# Editing a nanobody against a bacterial toxin 35 domain

The starting design was a 123-residue nanobody (VHH) modelled against a bacterial toxin 35 domain-containing protein from Caldisalinibacter kiritimatiensis. All structures and binding effects described here were computed, not measured.

Target sequence: MKAKHNWNKFKKDPKWSDVAPILIKVLKDGAETWEKNNQYIRTLTYKGETVVVRFIKDAEGLVKYISTAWCK

Starting nanobody: QVQLVESGGGLVQAGGSLRLSCAASGSISEILYMGWYRQAPGKERELVAAIFINGGIDYADSVKGRFTISRDNAKNTVYLQMNSLKPEDTAVYYCNFLILYRGRYGTIFALYWGKGTPVTVSS

The predicted pose of the binder on its target:
């Protein structure tokens, strides 16, 4: 996992299994902003850090794909 | 393409029990997360229970001690044992999987939702 995404702020040498709970937390509790078409972001302050998840909704309005995610 | 199919819902009297199952079929890769959500009429869909590949388990406060999430990784199946059911538990229950795929253009995180299984708890 590359340093530009800053996941190591939460755990040394993080794996996607370490990141998944953070992603789900942001998708559950984050503030949503529309970007374009069917693409959205949700943003949450988690353990003192700003986490952003960018995702695509399906035709029913449910989260389908996470396109990018990062910690500021 | 992944399909999630819930089963085990139905009508039950208060104090009773139900066991929900959700099985994934199709192009299954690494499942990072399996969750159960519910939605009552006029309400938003809410998390009930979640189990992560790293072993973490989460429950909504309203179901702690009454519901138990478990999984069978060989069958790509998640379960929800619901005991001491209350009328407030009446909802459509949905399963949700987060699946990691490694592709030519990088890693893809896909969320799949089941169609839902209705649960009605009568007083």

Residues are numbered sequentially along each chain, not by an antibody scheme.

The nanobody covered two patches. On a helical stretch of the target, binder L32 met A20, Y33 and L98 met I24, I53 met S17, L100 met W16 and L47 met K28, while F52 lay across A20, P21 and I24. Along a target strand, CDR3 formed backbone hydrogen bonds from binder F109 to target I66 and from binder L111 to target K64. Nearby, binder I108 and A110 rested against target Y65, and binder W113 against target L62.

Each variant below was made from, and compared with, the best design up to that point, called the parent.

## L to V at position 32, L to G at position 111

Introducing these two edits into the binder sharply lowered its predicted affinity. No reliable bound arrangement emerged. Glycine removed the side chain that had lain against target V63 and K64 and may have loosened the paired backbone, while valine shortened the reach toward target A20. Either edit could have been responsible.

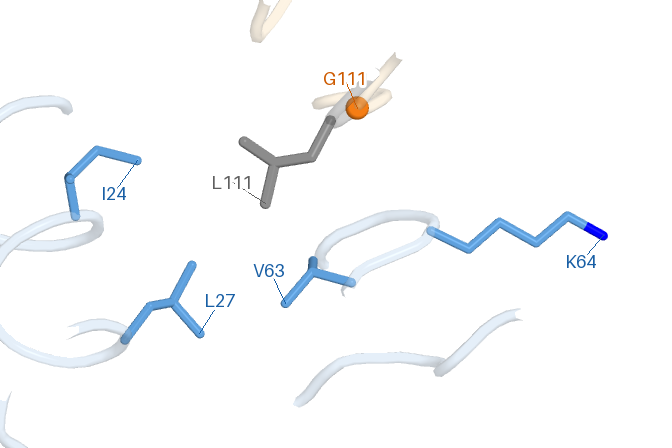
L to G at position 111, with the old side chain gray, the new residue orange, and target I24, L27, V63 and K64 blue. Here and below, any dashes link polar atoms that lie close in one sampled model; the text counts only contacts that most of the models share.

## I to V at position 53

In the variant with I to V at position 53, the modelled interaction was essentially preserved. Valine, one carbon smaller, still touched target S17, suggesting that the extra carbon added little. Binder R45 also reached target L62, but the parent stayed.

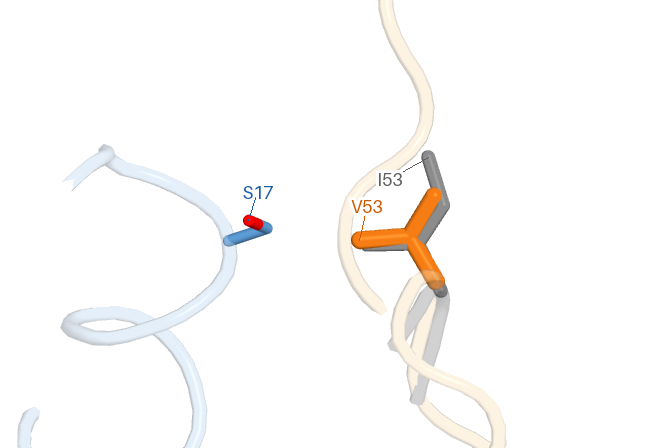
I to V at position 53, beside target S17.

## F to Y at position 52, I to G at position 53

The binder bearing this pair was predicted to outperform the parent, and both edits were carried forward. Tyrosine kept an aromatic ring over target A20, P21 and I24, whereas glycine only grazed S17. Binder L32 shifted from target A20 to W16 and S17, binder R45 gained target L62, and binder F109 lost target L23. Removing a branched side chain may have let the loops settle differently, though neither edit was tested alone.

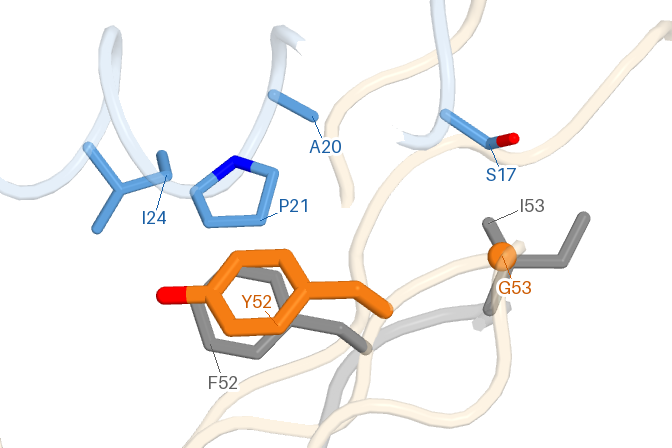
F to Y at position 52 and I to G at position 53, with target S17, A20, P21 and I24.

## Y to F at position 52, F to A at position 109, L to K at position 111

Together, these edits were expected to weaken binding severely. The variant could not be placed with confidence. Phenylalanine at 52 had been compatible with the starting pose, so the other edits seemed likelier causes: alanine removed a ring from target W16 and I66, and lysine brought a positive charge near target V63 and K64.

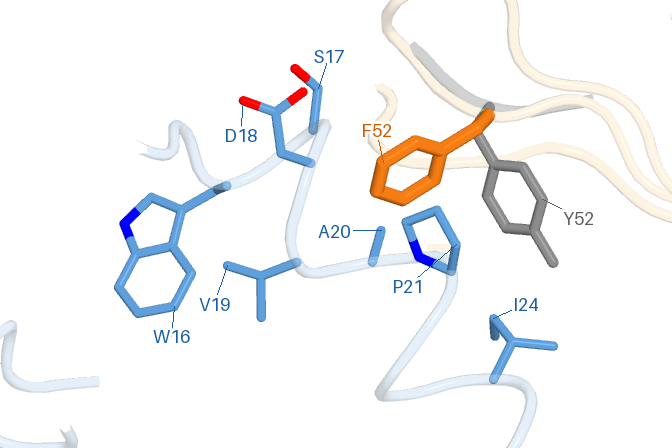
Y to F at position 52, laid onto the earlier design's pose, with target W16 through P21 and I24.

## Y to P at position 33

Predicted affinity following Y to P at position 33 fell far below the parent's. The model gave no dependable complex. Proline removed the aromatic ring that had touched target I24. It also restricts the backbone and lacks an amide hydrogen, so it may have distorted CDR1.

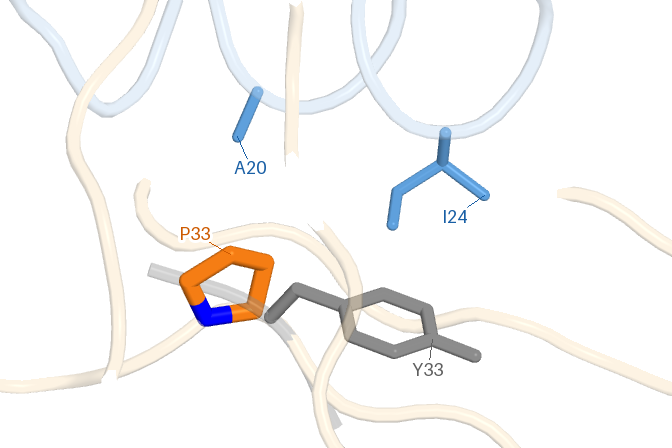
Y to P at position 33, laid onto the earlier design's pose, with target A20 and I24.

## T to W at position 107

Introducing T to W at position 107 left predicted affinity about level, and the edit was not kept. Threonine had made no lasting contact, whereas tryptophan leaned on target W16 and formed a backbone hydrogen bond with target M1. The contacts did not explain why these additions brought no gain.

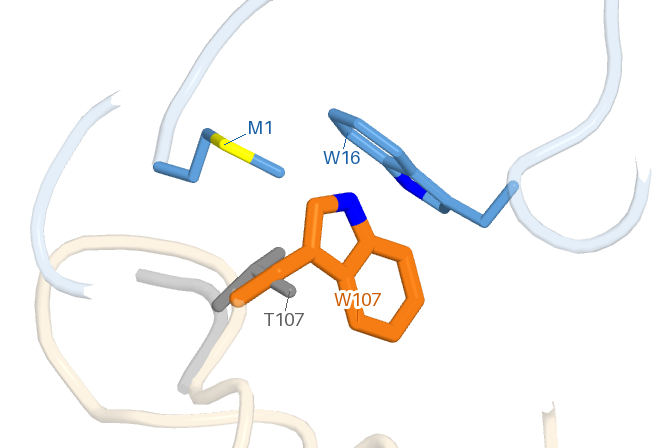
T to W at position 107, with target M1 and W16.

## G to R at position 106, T to D at position 107, L to F at position 111

In this triple variant, the computed interaction was strengthened, making it the new parent. Binder F111 retained leucine's contacts with target V63 and K64, including the backbone bond, and also reached I24, L27 and I66. Its ring thus bridged hydrophobic residues of the helix and strand.

Binder R106 found no stable partner, D107 only brushed target M1 and W16, and binder F109 stopped packing against target I66. The bridge was the most plausible source of the gain, although the edits were not separated.

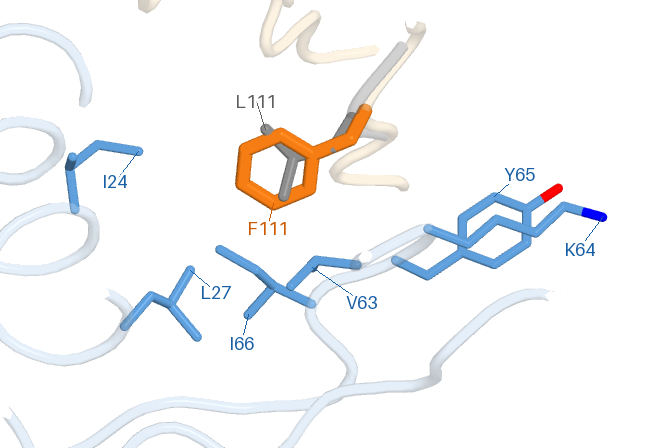
L to F at position 111, with target I24, L27 and V63 through I66.

## Y to T at position 52, L to R at position 100, F to S at position 111

The binder bearing these edits fell far short of the parent in the predictions. T52 held only target P21. S111 kept the backbone bond and added a hydrogen bond to the backbone of target V63, but lost I24, L27 and I66. R100 still touched target W16, while binder N54 lost a hydrogen bond to target D18. The new polar contact apparently could not offset the combined losses.

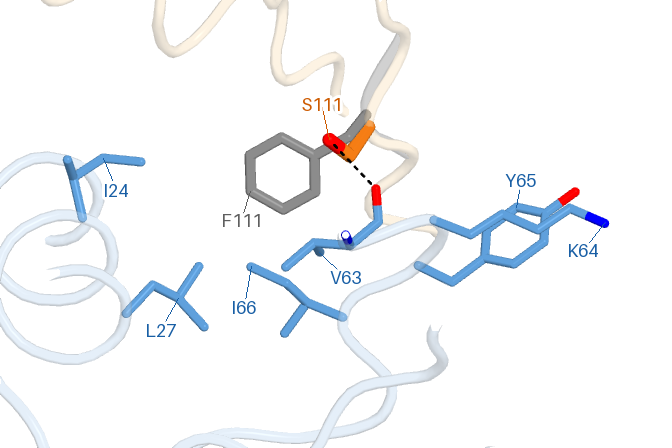
F to S at position 111, with target I24, L27 and V63 through I66.

## L to F at position 32, Y to P at position 52, F to L at position 111

This combination was expected to weaken binding greatly. F32 added target A20, but P52 made no sustained contact, and L111 kept only target V63 and the backbone bond to K64. Binder N54 lost its hydrogen bonds to target S17 and D18. Losses on both patches probably outweighed scattered gains, including a hydrogen bond from binder R106 to the backbone of target S67.

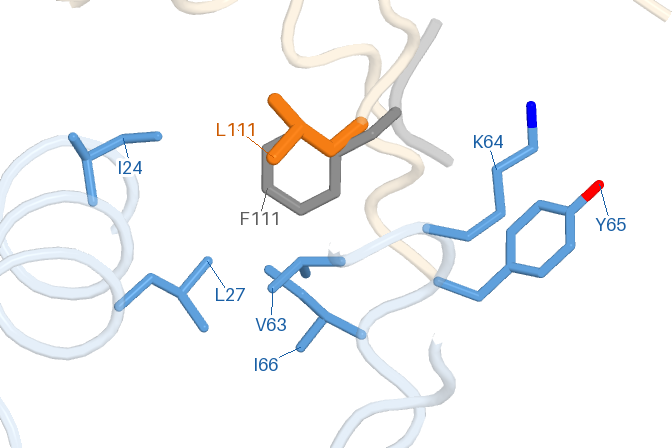
F to L at position 111, with target I24, L27 and V63 through I66.

## L to W at position 32, L to Y at position 98

Computed affinity following these two enlargements dropped steeply relative to the parent. W32 kept target W16 but lost S17. Y98 pressed against target W16 and I66, where leucine had only skimmed I66. Meanwhile, binder L100 and F109 both lost W16, and binder N54 lost its bond to target D18, suggesting that the added bulk displaced existing contacts.

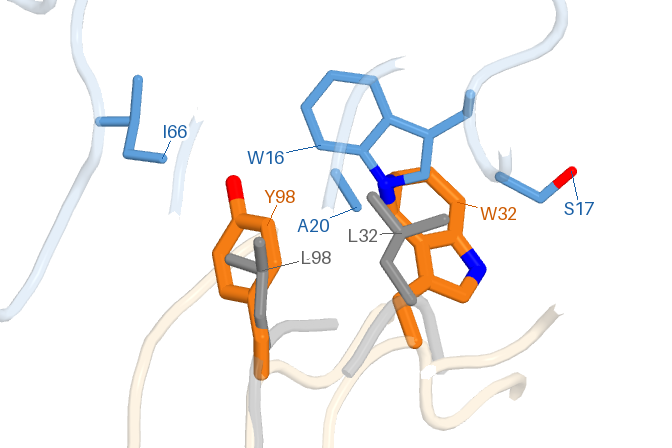
L to W at position 32 and L to Y at position 98, with target W16, S17, A20 and I66.

## R to Y at position 102, A to L at position 110, F to W at position 111

Introducing these three edits greatly lowered predicted affinity. W111 reached the same target residues as phenylalanine, L110 still met target Y65, and Y102 gave up only a faint touch on target W16. Binder N54 lost its bond to target D18, and binder F109 exchanged target M1 for I66. These modest shifts did not explain so large a drop, though crowding by the larger residues was possible.

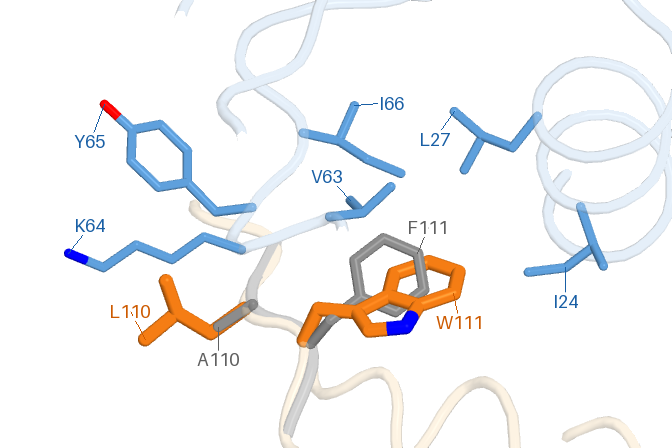
F to W at position 111 and A to L at position 110, with target I24, L27 and V63 through I66.

## Y to P at position 52

In the variant with Y to P at position 52, the modelled interaction was much weakened. Proline touched target P21 but not A20 or I24, and binder W113 lost its hydrogen bond to the backbone of target V63. This single edit pointed to the value of a broad ring here, although backbone strain may also have contributed.

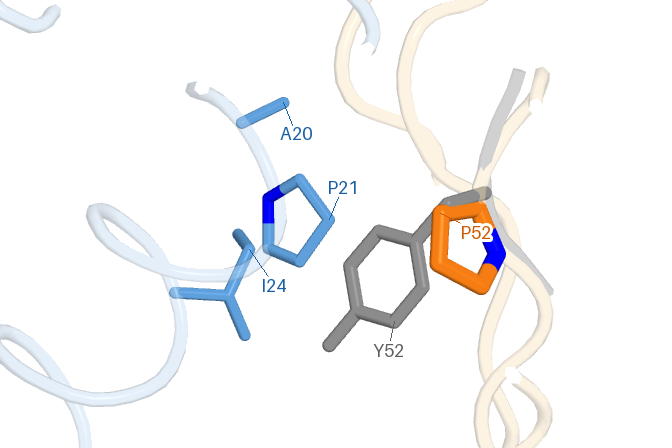
Y to P at position 52, with target A20, P21 and I24.

## Y to I at position 33, Y to L at position 52, F to Q at position 111

The binder bearing these edits was predicted to underperform the parent by a wide margin. No trustworthy binding geometry was found. All three replaced rings had touched target I24, so removing them together probably dismantled the hydrophobic cluster around it.

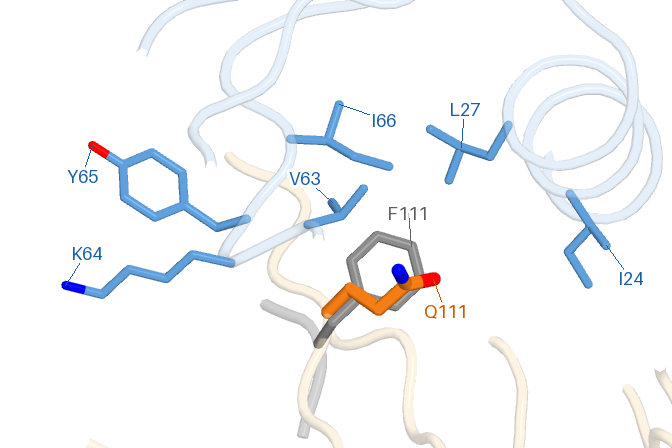
F to Q at position 111, with target I24, L27 and V63 through I66.

## G to R at position 103

G to R at position 103 was expected to leave binding roughly as it was, and the parent was retained. Neither residue engaged the target consistently, which probably explained why a long, charged side chain was tolerated.

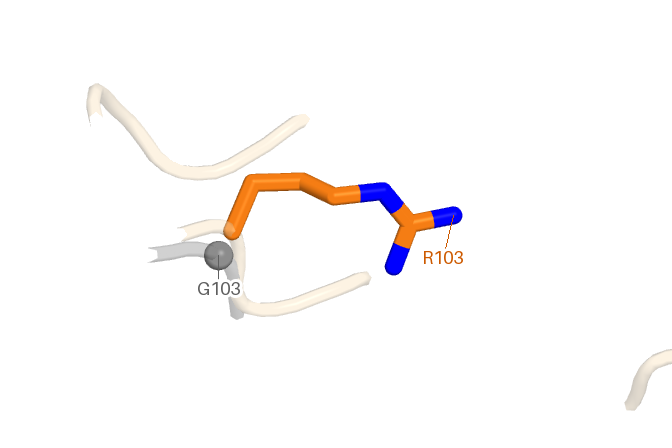
G to R at position 103, with no target residue close enough to be drawn.

## Y to F at position 33

Predicted affinity following Y to F at position 33 rose above the parent's, and the edit was carried forward. Both rings rested on target I24, so the contacts alone did not explain the gain. Phenylalanine lacks tyrosine's hydroxyl, and may have avoided the cost of burying a polar group beside a hydrophobic side chain.

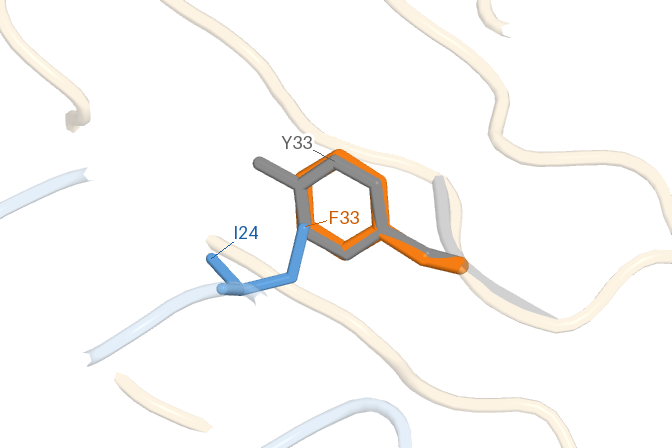
Y to F at position 33, beside target I24.

## Y to R at position 52

Introducing Y to R at position 52 cut predicted affinity sharply. Arginine kept only target P21, and binder N54 lost its hydrogen bonds to target S17 and D18. Binder L32 picked up target A20, but a flexible, charged chain appeared to be a poor substitute for a ring on this nonpolar surface.

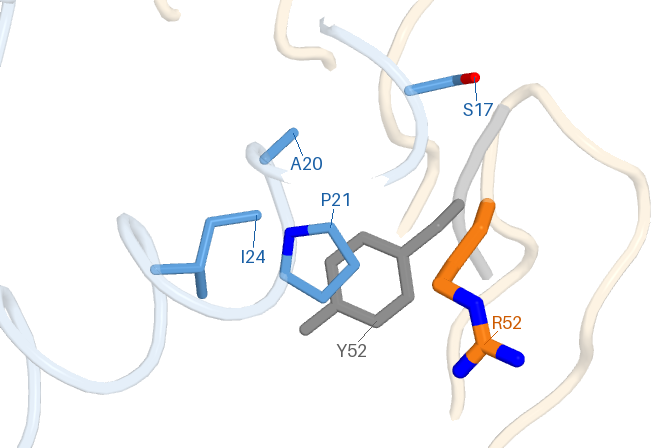
Y to R at position 52, with target S17, A20, P21 and I24.

## The final design

The best design overall was the variant that introduced F33. It also carried Y52, G53, R106, D107 and F111, and was predicted to bind far better than the start, with a confidently modelled interface.

Final sequence: QVQLVESGGGLVQAGGSLRLSCAASGSISEILFMGWYRQAPGKERELVAAIYGNGGIDYADSVKGRFTISRDNAKNTVYLQMNSLKPEDTAVYYCNFLILYRGRYRDIFAFYWGKGTPVTVSS

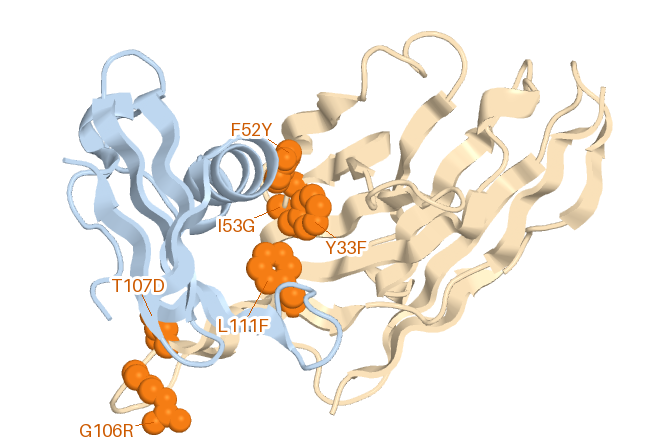
The whole final complex, with the target pale blue, the binder pale orange, and side chains that differ from the start as orange spheres.

## What this target wants from a binder

The predictions favored aromatic rings around target I24: phenylalanine at binder position 33, tyrosine at 52 across the helix, and phenylalanine at 111 between helix and strand. Single edits supported the rings at 33 and 52, whereas 111 was only ever changed alongside other positions.

The favored design also paired the backbones of binder 109 and 111 with target I66 and K64. It surrounded target W16 with hydrophobic binder residues L32, L100 and F109, and used polar N54 to hydrogen-bond with target S17 and D18. Binder positions 53, 103 and 107 tolerated the changes tried.

The predictions disfavored proline at 33 or 52 and arginine at 52. Less directly, they argued against other nonaromatic residues at 52, small or polar residues at 111, and combined extra bulk at 32 and 98 or at 110 and 111.